Fitting a minibinder to a bacterial AAA domain protein

The target was a bacterial AAA domain-containing protein. Its binding site combined a largely hydrophobic helical surface with loops bearing several charged side chains.

Target sequence: MAIVIPTINLKGGVAKTTTTVGLAEVLTSEFKKKVLLIDLDPQTHATIMLIGEQRWKELNENGHTLATLFEEALDPDDTKFVLEKTLQKSVSNISSIKNLDLLPSSLDLINIQDVLAKMPTGPFYSDNPIEILKKAIRPIKYNYDYILIDCPPNMGIITLNGLRIANGYIIPTIPDVLSTYGIPYVVDRIHEFSKNMDIKIEALGIVVTKFREDSKVHKETLRKLKNGLAPYVFTKIFKENNQVATAANFYKQYTTFKEKWDGDGQYHAFYHLAKEIVDRYEGYNINQ

Starting 64-residue minibinder: GKISEDDRELNNLFMAFALKRRPELADEVREIMKQNDEEVMQYIVDRFGPAIMYEFADYLLYDA

Structure prediction before any mutation:
Amino acid sequence: MAIVIPTINLKGGVAKTTTTVGLAEVLTSEFKKKVLLIDLDPQTHATIMLIGEQRWKELNENGHTLATLFEEALDPDDTKFVLEKTLQKSVSNISSIKNLDLLPSSLDLINIQDVLAKMPTGPFYSDNPIEILKKAIRPIKYNYDYILIDCPPNMGIITLNGLRIANGYIIPTIPDVLSTYGIPYVVDRIHEFSKNMDIKIEALGIVVTKFREDSKVHKETLRKLKNGLAPYVFTKIFKENNQVATAANFYKQYTTFKEKWDGDGQYHAFYHLAKEIVDRYEGYNINQ
Amino acid sequence: GKISEDDRELNNLFMAFALKRRPELADEVREIMKQNDEEVMQYIVDRFGPAIMYEFADYLLYDA
């Protein structure tokens, strides 16, 4: 089974990358799933968290990132994407994790995104820029139980490549006033895209992040999200804390997922997030 | 409590976005930010109408 789940956000700073990486790690560590993380965010934070800056620099200098994939689509005569050299196997700074793989990102995607957005997509053109990722991962897609995609914080052509292959998406969200209005807007845009592509993409739910108990706005907005016609809100909430700095340090090594994420309820929050997703797609609790 | 750094960044971005459309409201909006920065986004939505937030969401997703 190859369930593809991009993370979609309205703005930066919502712990999107931390949520994506932590979900990937908990799915493989605690649920024994084979997981691929595809890093489409030009900021490369997920890549750096999982393989370190030194390894990323080597890959980037040799053209073994997803930027080369999209460059190949623009200039196929002079650029060659090599999937087997780009795919990083058995990543993460958690030594007990062996079944998490990565397709790394690059800052070079920033310039490519602008050029790709201007590519013709009409019936005269055999190449559709939203199909680039789909075609590239076809040889490896079914090696994985779950494929997570860390998207840039926009609905540009790079994000559409992730949505093109999605089964469902999650929305990491700081529960602010923007989320009340912006989430329905995003859901509508993705629904329209799915109809235009003749595919079904589910809004799996909102992952509440950086929640502050002392914020009137956060508390009121969370209640509105839970009581509205908005997508489902996952039951566990990620509180505001300093885990981003800890999780970003690839060179600090851990033996288990719990050692890395054992603070401020984060282990339990990731565990239950993963459990809800697994129950949604696999449909059976073995304790029955 | 005080608003977080993330909340402040959002406030500033939304204020700039909204005031480009109705610059005559700048003093009014900045006064609300000084008095109660936690309420400024909802104040703008109430004062400008909810369409401003849908336009802002569109801007963030496609133009930002």

All structures and binding effects described here were computed, not measured.

Initially, the binder's fourth helix lay against target Leu178, Tyr181 and Tyr185 and reached target Met155, while its first helix met target Lys11, Ile174 and Lys210. Every replacement was made in the binder, and each mutant was compared with the parent sequence, the best design up to that point.

1. Pro50Glu and Asp63Glu together tightened the binder's predicted hold on the target. Glu50 lay against target Tyr181, as the proline had, and position 63 had no steady partner before or after. The contacts did not explain the gain, and neither replacement was tested alone. Both were carried forward.

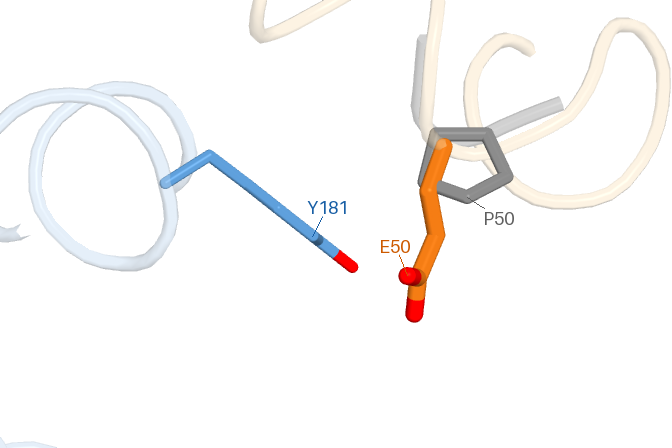
Pro50Glu beside target Tyr181, with the old side chain gray, the new one orange and the target blue. Each close-up shows one of several predicted models, with close polar atoms joined by dashes; the description keeps to bonds found in a majority of the models.

2. The Leu61Pro replacement sharply reduced predicted affinity. Leu61 had nestled among target Leu10, Met155, Tyr185 and Val186, forming a backbone-to-backbone hydrogen bond with Met155. The mutant could not be placed reliably and was dropped. Proline lacks an amide hydrogen and distorts helices, so it may have disturbed both backbone pairing and packing.

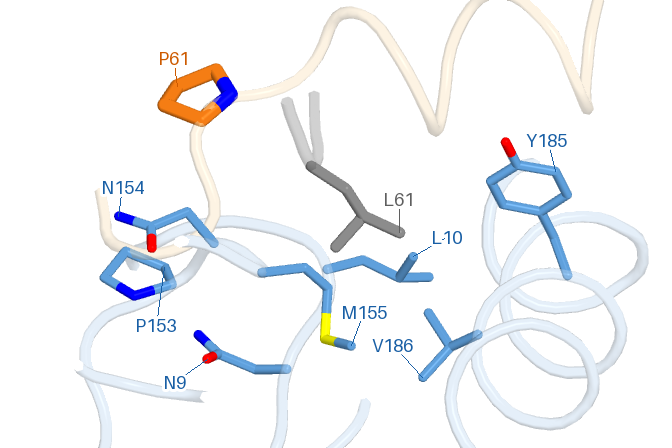
Leu61Pro overlaid on the parent's pose, among target Asn9, Leu10, Pro153, Asn154, Met155, Tyr185 and Val186.

3. Predicted binding after Ile3Trp and Asp58Trp was much weaker. Ile3 had only grazed target Arg212, whereas Asp58 had packed against target Tyr185 and hydrogen-bonded to it. Losing that bond was a plausible cause, but the mutant's position was uncertain and the two effects could not be separated. Neither replacement was kept.

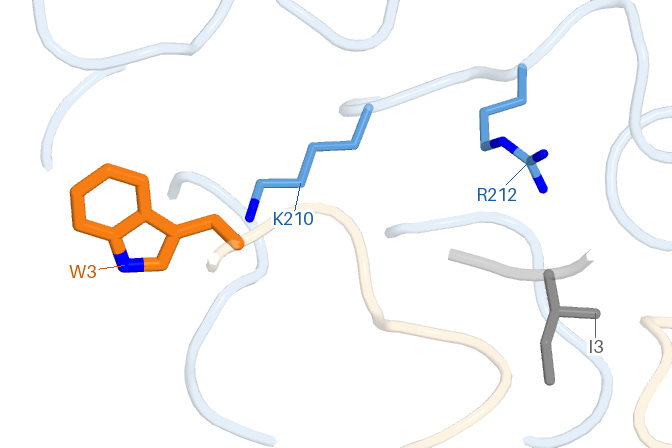
Ile3Trp overlaid on the parent's pose, near target Lys210 and Arg212.

4. Leu61Phe versus the parent sequence gave the parent a large advantage in computed binding. The phenylalanine still touched target Met155, Tyr185 and Val186 and added Asn154, but lost target Leu10 and the backbone hydrogen bond to Met155. The pocket apparently suited a branched side chain better than a broad ring, although both were hydrophobic. Leucine stayed.

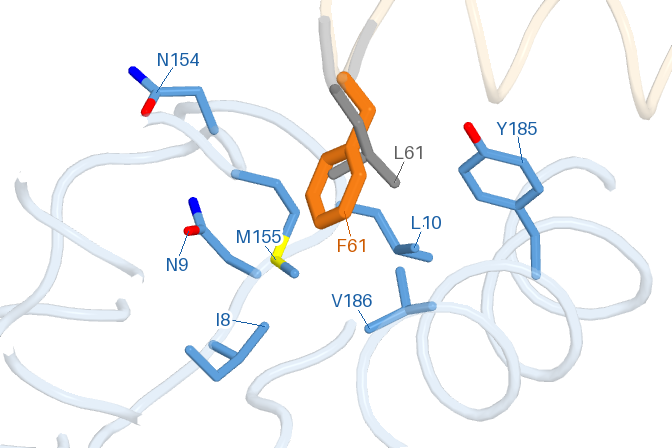
Leu61Phe among target Ile8, Asn9, Leu10, Asn154, Met155, Tyr185 and Val186.

5. With Ser4Tyr and Tyr54Glu in place, predicted binding fell steeply. Ser4 had touched target Arg212, and Tyr54 had rested against target Tyr181 and Tyr185. No dependable arrangement emerged, and the pair was discarded. Exchanging a ring for a carboxylate probably removed useful aromatic packing, though Ser4Tyr may have contributed.

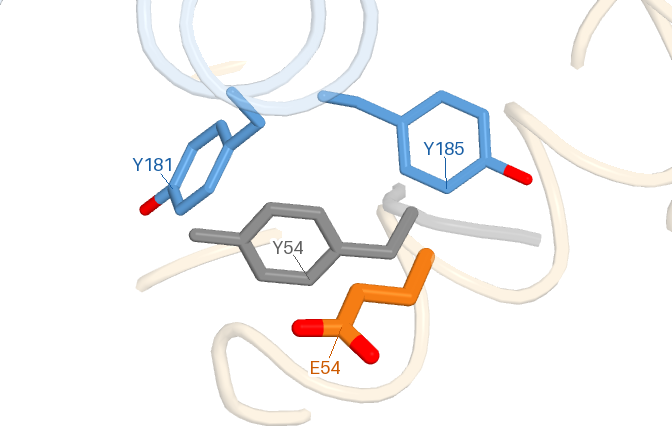
Tyr54Glu overlaid on the parent's pose, beside target Tyr181 and Tyr185.

6. When Met53Glu was modeled, the complex was greatly destabilized. Met53 had fitted against target Val177, Leu178 and Tyr181, a patch suited to a flexible, nonpolar side chain. The mutant's placement was unreliable, but burying a charge there would likely cost hydration without supplying a salt bridge. Methionine was retained.

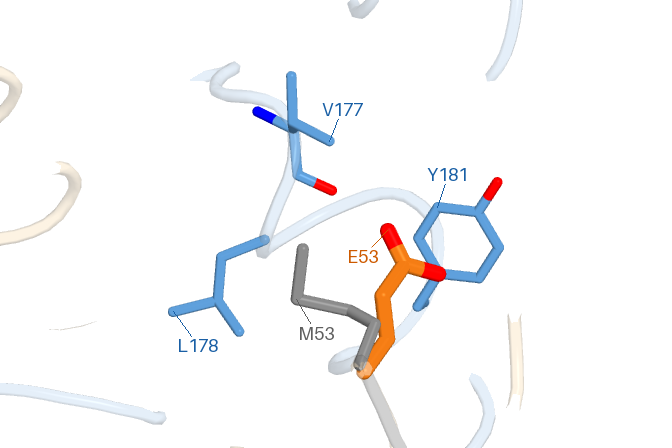
Met53Glu overlaid on the parent's pose, against target Val177, Leu178 and Tyr181.

7. Phe56Ile with Tyr62Trp made the predicted hold much looser. Phe56 had covered target Leu178, and Tyr62 had leaned on target Met155. The smaller isoleucine might have left a gap, or the larger tryptophan might have crowded the target loop. With no trustworthy structure, the cause remained open, and the parent sequence stood.

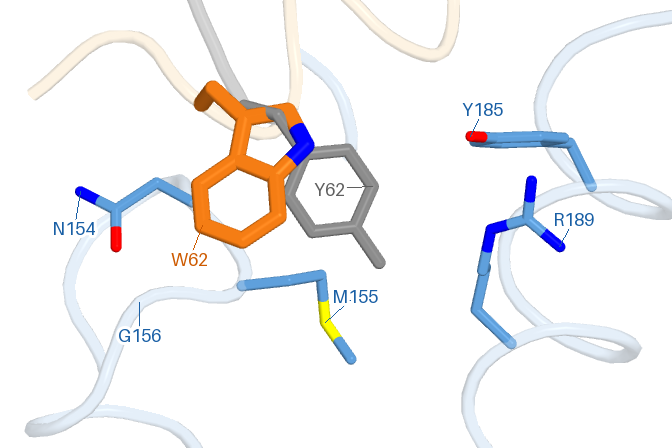
Tyr62Trp near target Asn154, Met155, Gly156, Tyr185 and Arg189.

8. The Phe56Asn and Asp58Trp replacements greatly reduced expected affinity. Small, polar asparagine was a poor chemical substitute for the ring against target Leu178, and tryptophan could not mimic the aspartate that bonded to target Tyr185. Either could have accounted for the loss, and the new contacts were uncertain. Both were rejected.

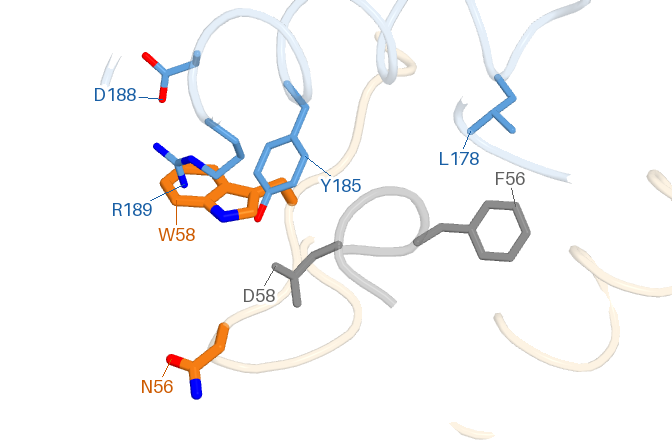
Asp58Trp and Phe56Asn overlaid on the parent's pose, with target Leu178, Tyr185, Asp188 and Arg189.

9. Computed binding after Asp6Glu was about the same. Both acids touched target Ile174 and formed a salt bridge with target Lys210. The longer glutamate also packed against that lysine but lay near the negative charge of target Glu240, so small gains and costs may have cancelled. The parent sequence kept Asp6.

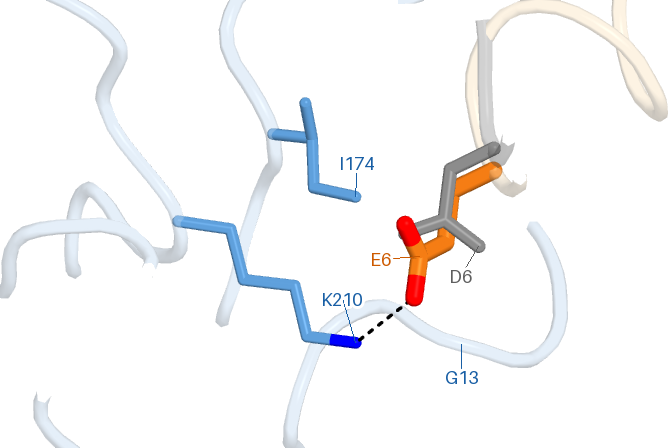
Asp6Glu beside target Gly13, Ile174 and Lys210.

10. Met33Ile versus the parent sequence gave the mutant a large advantage in predicted binding. This second-helix position made no steady target contact with either side chain, yet the interface shifted. Binder Leu13 gained packing against target Lys11, while binder Glu38 gained a salt bridge to target Arg212 and a hydrogen bond to target Ser215. Binder Asp7 also escaped the like charge of target Asp176. In exchange, binder Lys2 lost its backbone hydrogen bond to target Arg212, and binder Met53 lost contact with target Val177. Isoleucine may have acted indirectly, by changing how the binder's helices sat together. This mutant became the parent sequence.

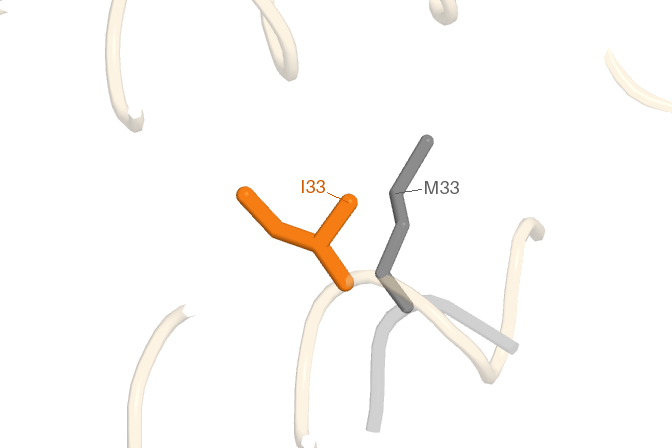
Met33Ile, with the previous binder overlaid on the new pose and no target residue near enough to draw.

11. With Leu10Tyr and Leu13Phe in place, modeled binding fell sharply. Binder Leu10 had fitted against target Lys11, Asp176 and Leu178, and binder Leu13 had shared that lysine. Two aromatic rings may have been too bulky for this face of the first helix, although no reliable complex showed it. Both leucines stayed.

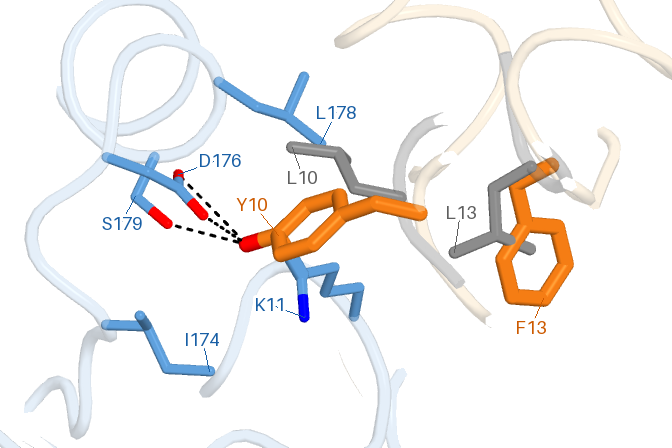
Leu10Tyr and Leu13Phe near target Lys11, Ile174, Asp176, Leu178 and Ser179.

12. When Asp7Trp and Asp58Met were modeled, the complex was strongly destabilized. Asp7 had by then formed a salt bridge with target Arg212, and Asp58 still hydrogen-bonded to target Tyr185. The mutant lacked both carboxylates, had no convincing placement and was dropped. Every mutant lacking Asp58 had fared badly, suggesting that it mattered, but each also carried a second replacement.

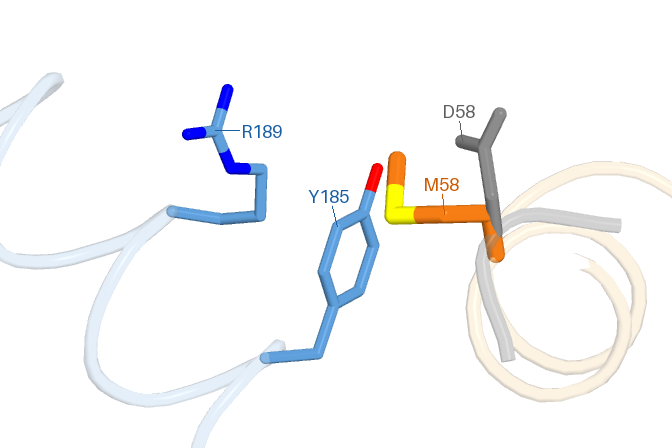
Asp58Met overlaid on the parent's pose, beside target Tyr185 and Arg189.

13. Tyr54Phe left the predicted hold neither appreciably tighter nor looser. Phenylalanine preserved the packing against target Tyr181 and Tyr185, although binder Tyr62 lost its contact with target Arg189. The ring therefore seemed to matter more than its hydroxyl. The parent sequence kept tyrosine.

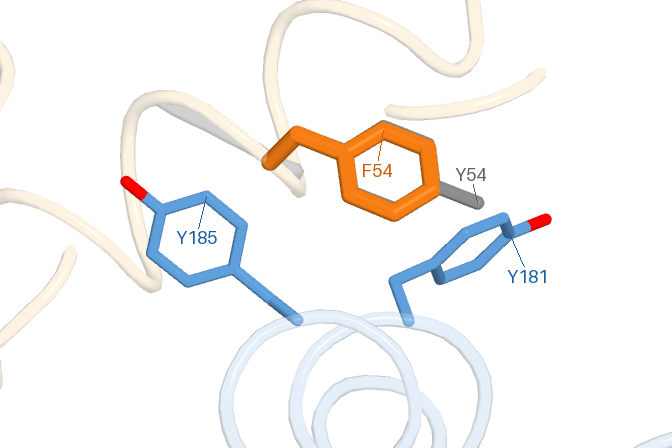
Tyr54Phe against target Tyr181 and Tyr185.

14. The Met41Trp replacement reduced predicted affinity. Both side chains reached target Val177 from the third helix. Binder Glu39 gained a salt bridge with target Lys216, but binder Met53 lost its packing against target Leu178. The bulky ring perhaps shifted the helices, sacrificing a hydrophobic contact worth more than the new charge pair. Met41 remained.

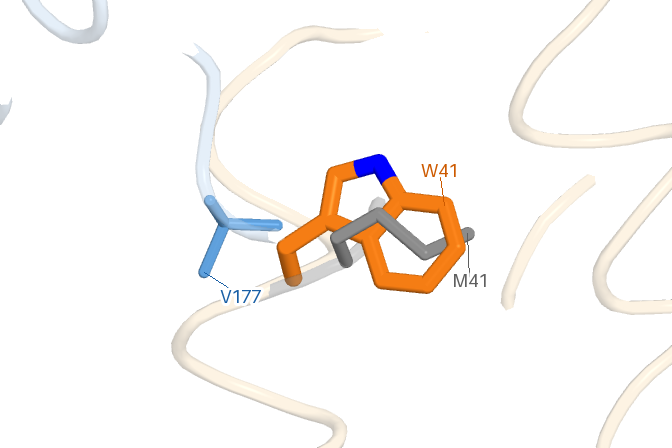
Met41Trp beside target Val177.

15. Predicted binding after Leu61Phe, now tried alongside Ile33, was much weaker. The parent's leucine still contacted target Leu10, Met155, Tyr185 and Val186 and retained its backbone hydrogen bond. This time the mutant could not be positioned with confidence, reinforcing the inference that the pocket selected for shape. It was discarded.

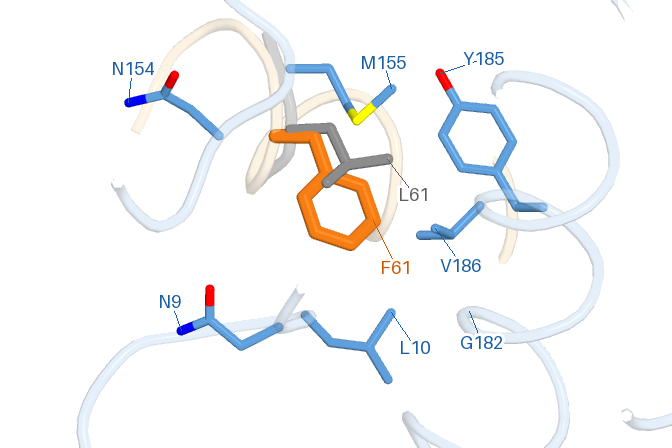
Leu61Phe among target Asn9, Leu10, Asn154, Met155, Gly182, Tyr185 and Val186.

The best design was mutant 10, carrying Met33Ile, Pro50Glu and Asp63Glu. Its interface was modeled with confidence, and its predicted binding was far better than that of the starting design.

Final sequence: GKISEDDRELNNLFMAFALKRRPELADEVREIIKQNDEEVMQYIVDRFGEAIMYEFADYLLYEA

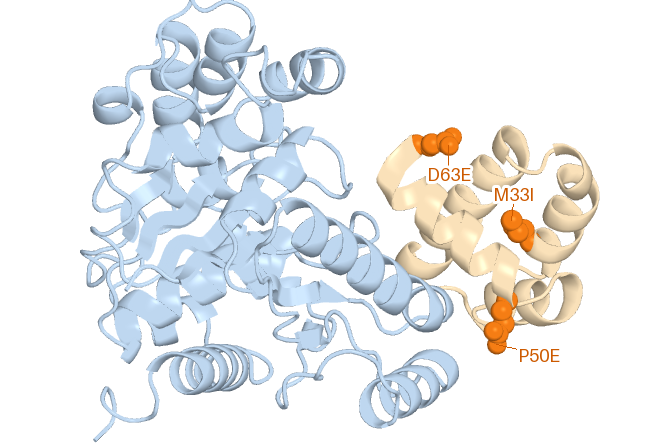
The final complex, with the target pale blue, the binder pale orange and the Met33Ile, Pro50Glu and Asp63Glu side chains as orange spheres.

Overall, the predictions favored a closely fitted hydrophobic face on the binder's fourth helix. The clearest preferences were leucine at 61, beside target Met155 and Val186, and nonpolar methionine at 53, against target Leu178 and Tyr181. Either tyrosine or phenylalanine served at 54. Paired replacements gave less certain support for keeping binder Phe56, Asp58 and Tyr62, along with Leu10 and Leu13 in the first helix.

Around that face, the favored design set acidic residues against the target's basic ones: binder Asp6 with target Lys210, where glutamate also served, and binder Asp7 and Glu38 with target Arg212. The predictions also favored isoleucine at 33, away from the interface, and the glutamates at 50 and 63 as a pair. They disfavored proline or phenylalanine at 61, a negative charge at 53 and tryptophan at 41, and no mutant that added aromatic bulk improved on its parent.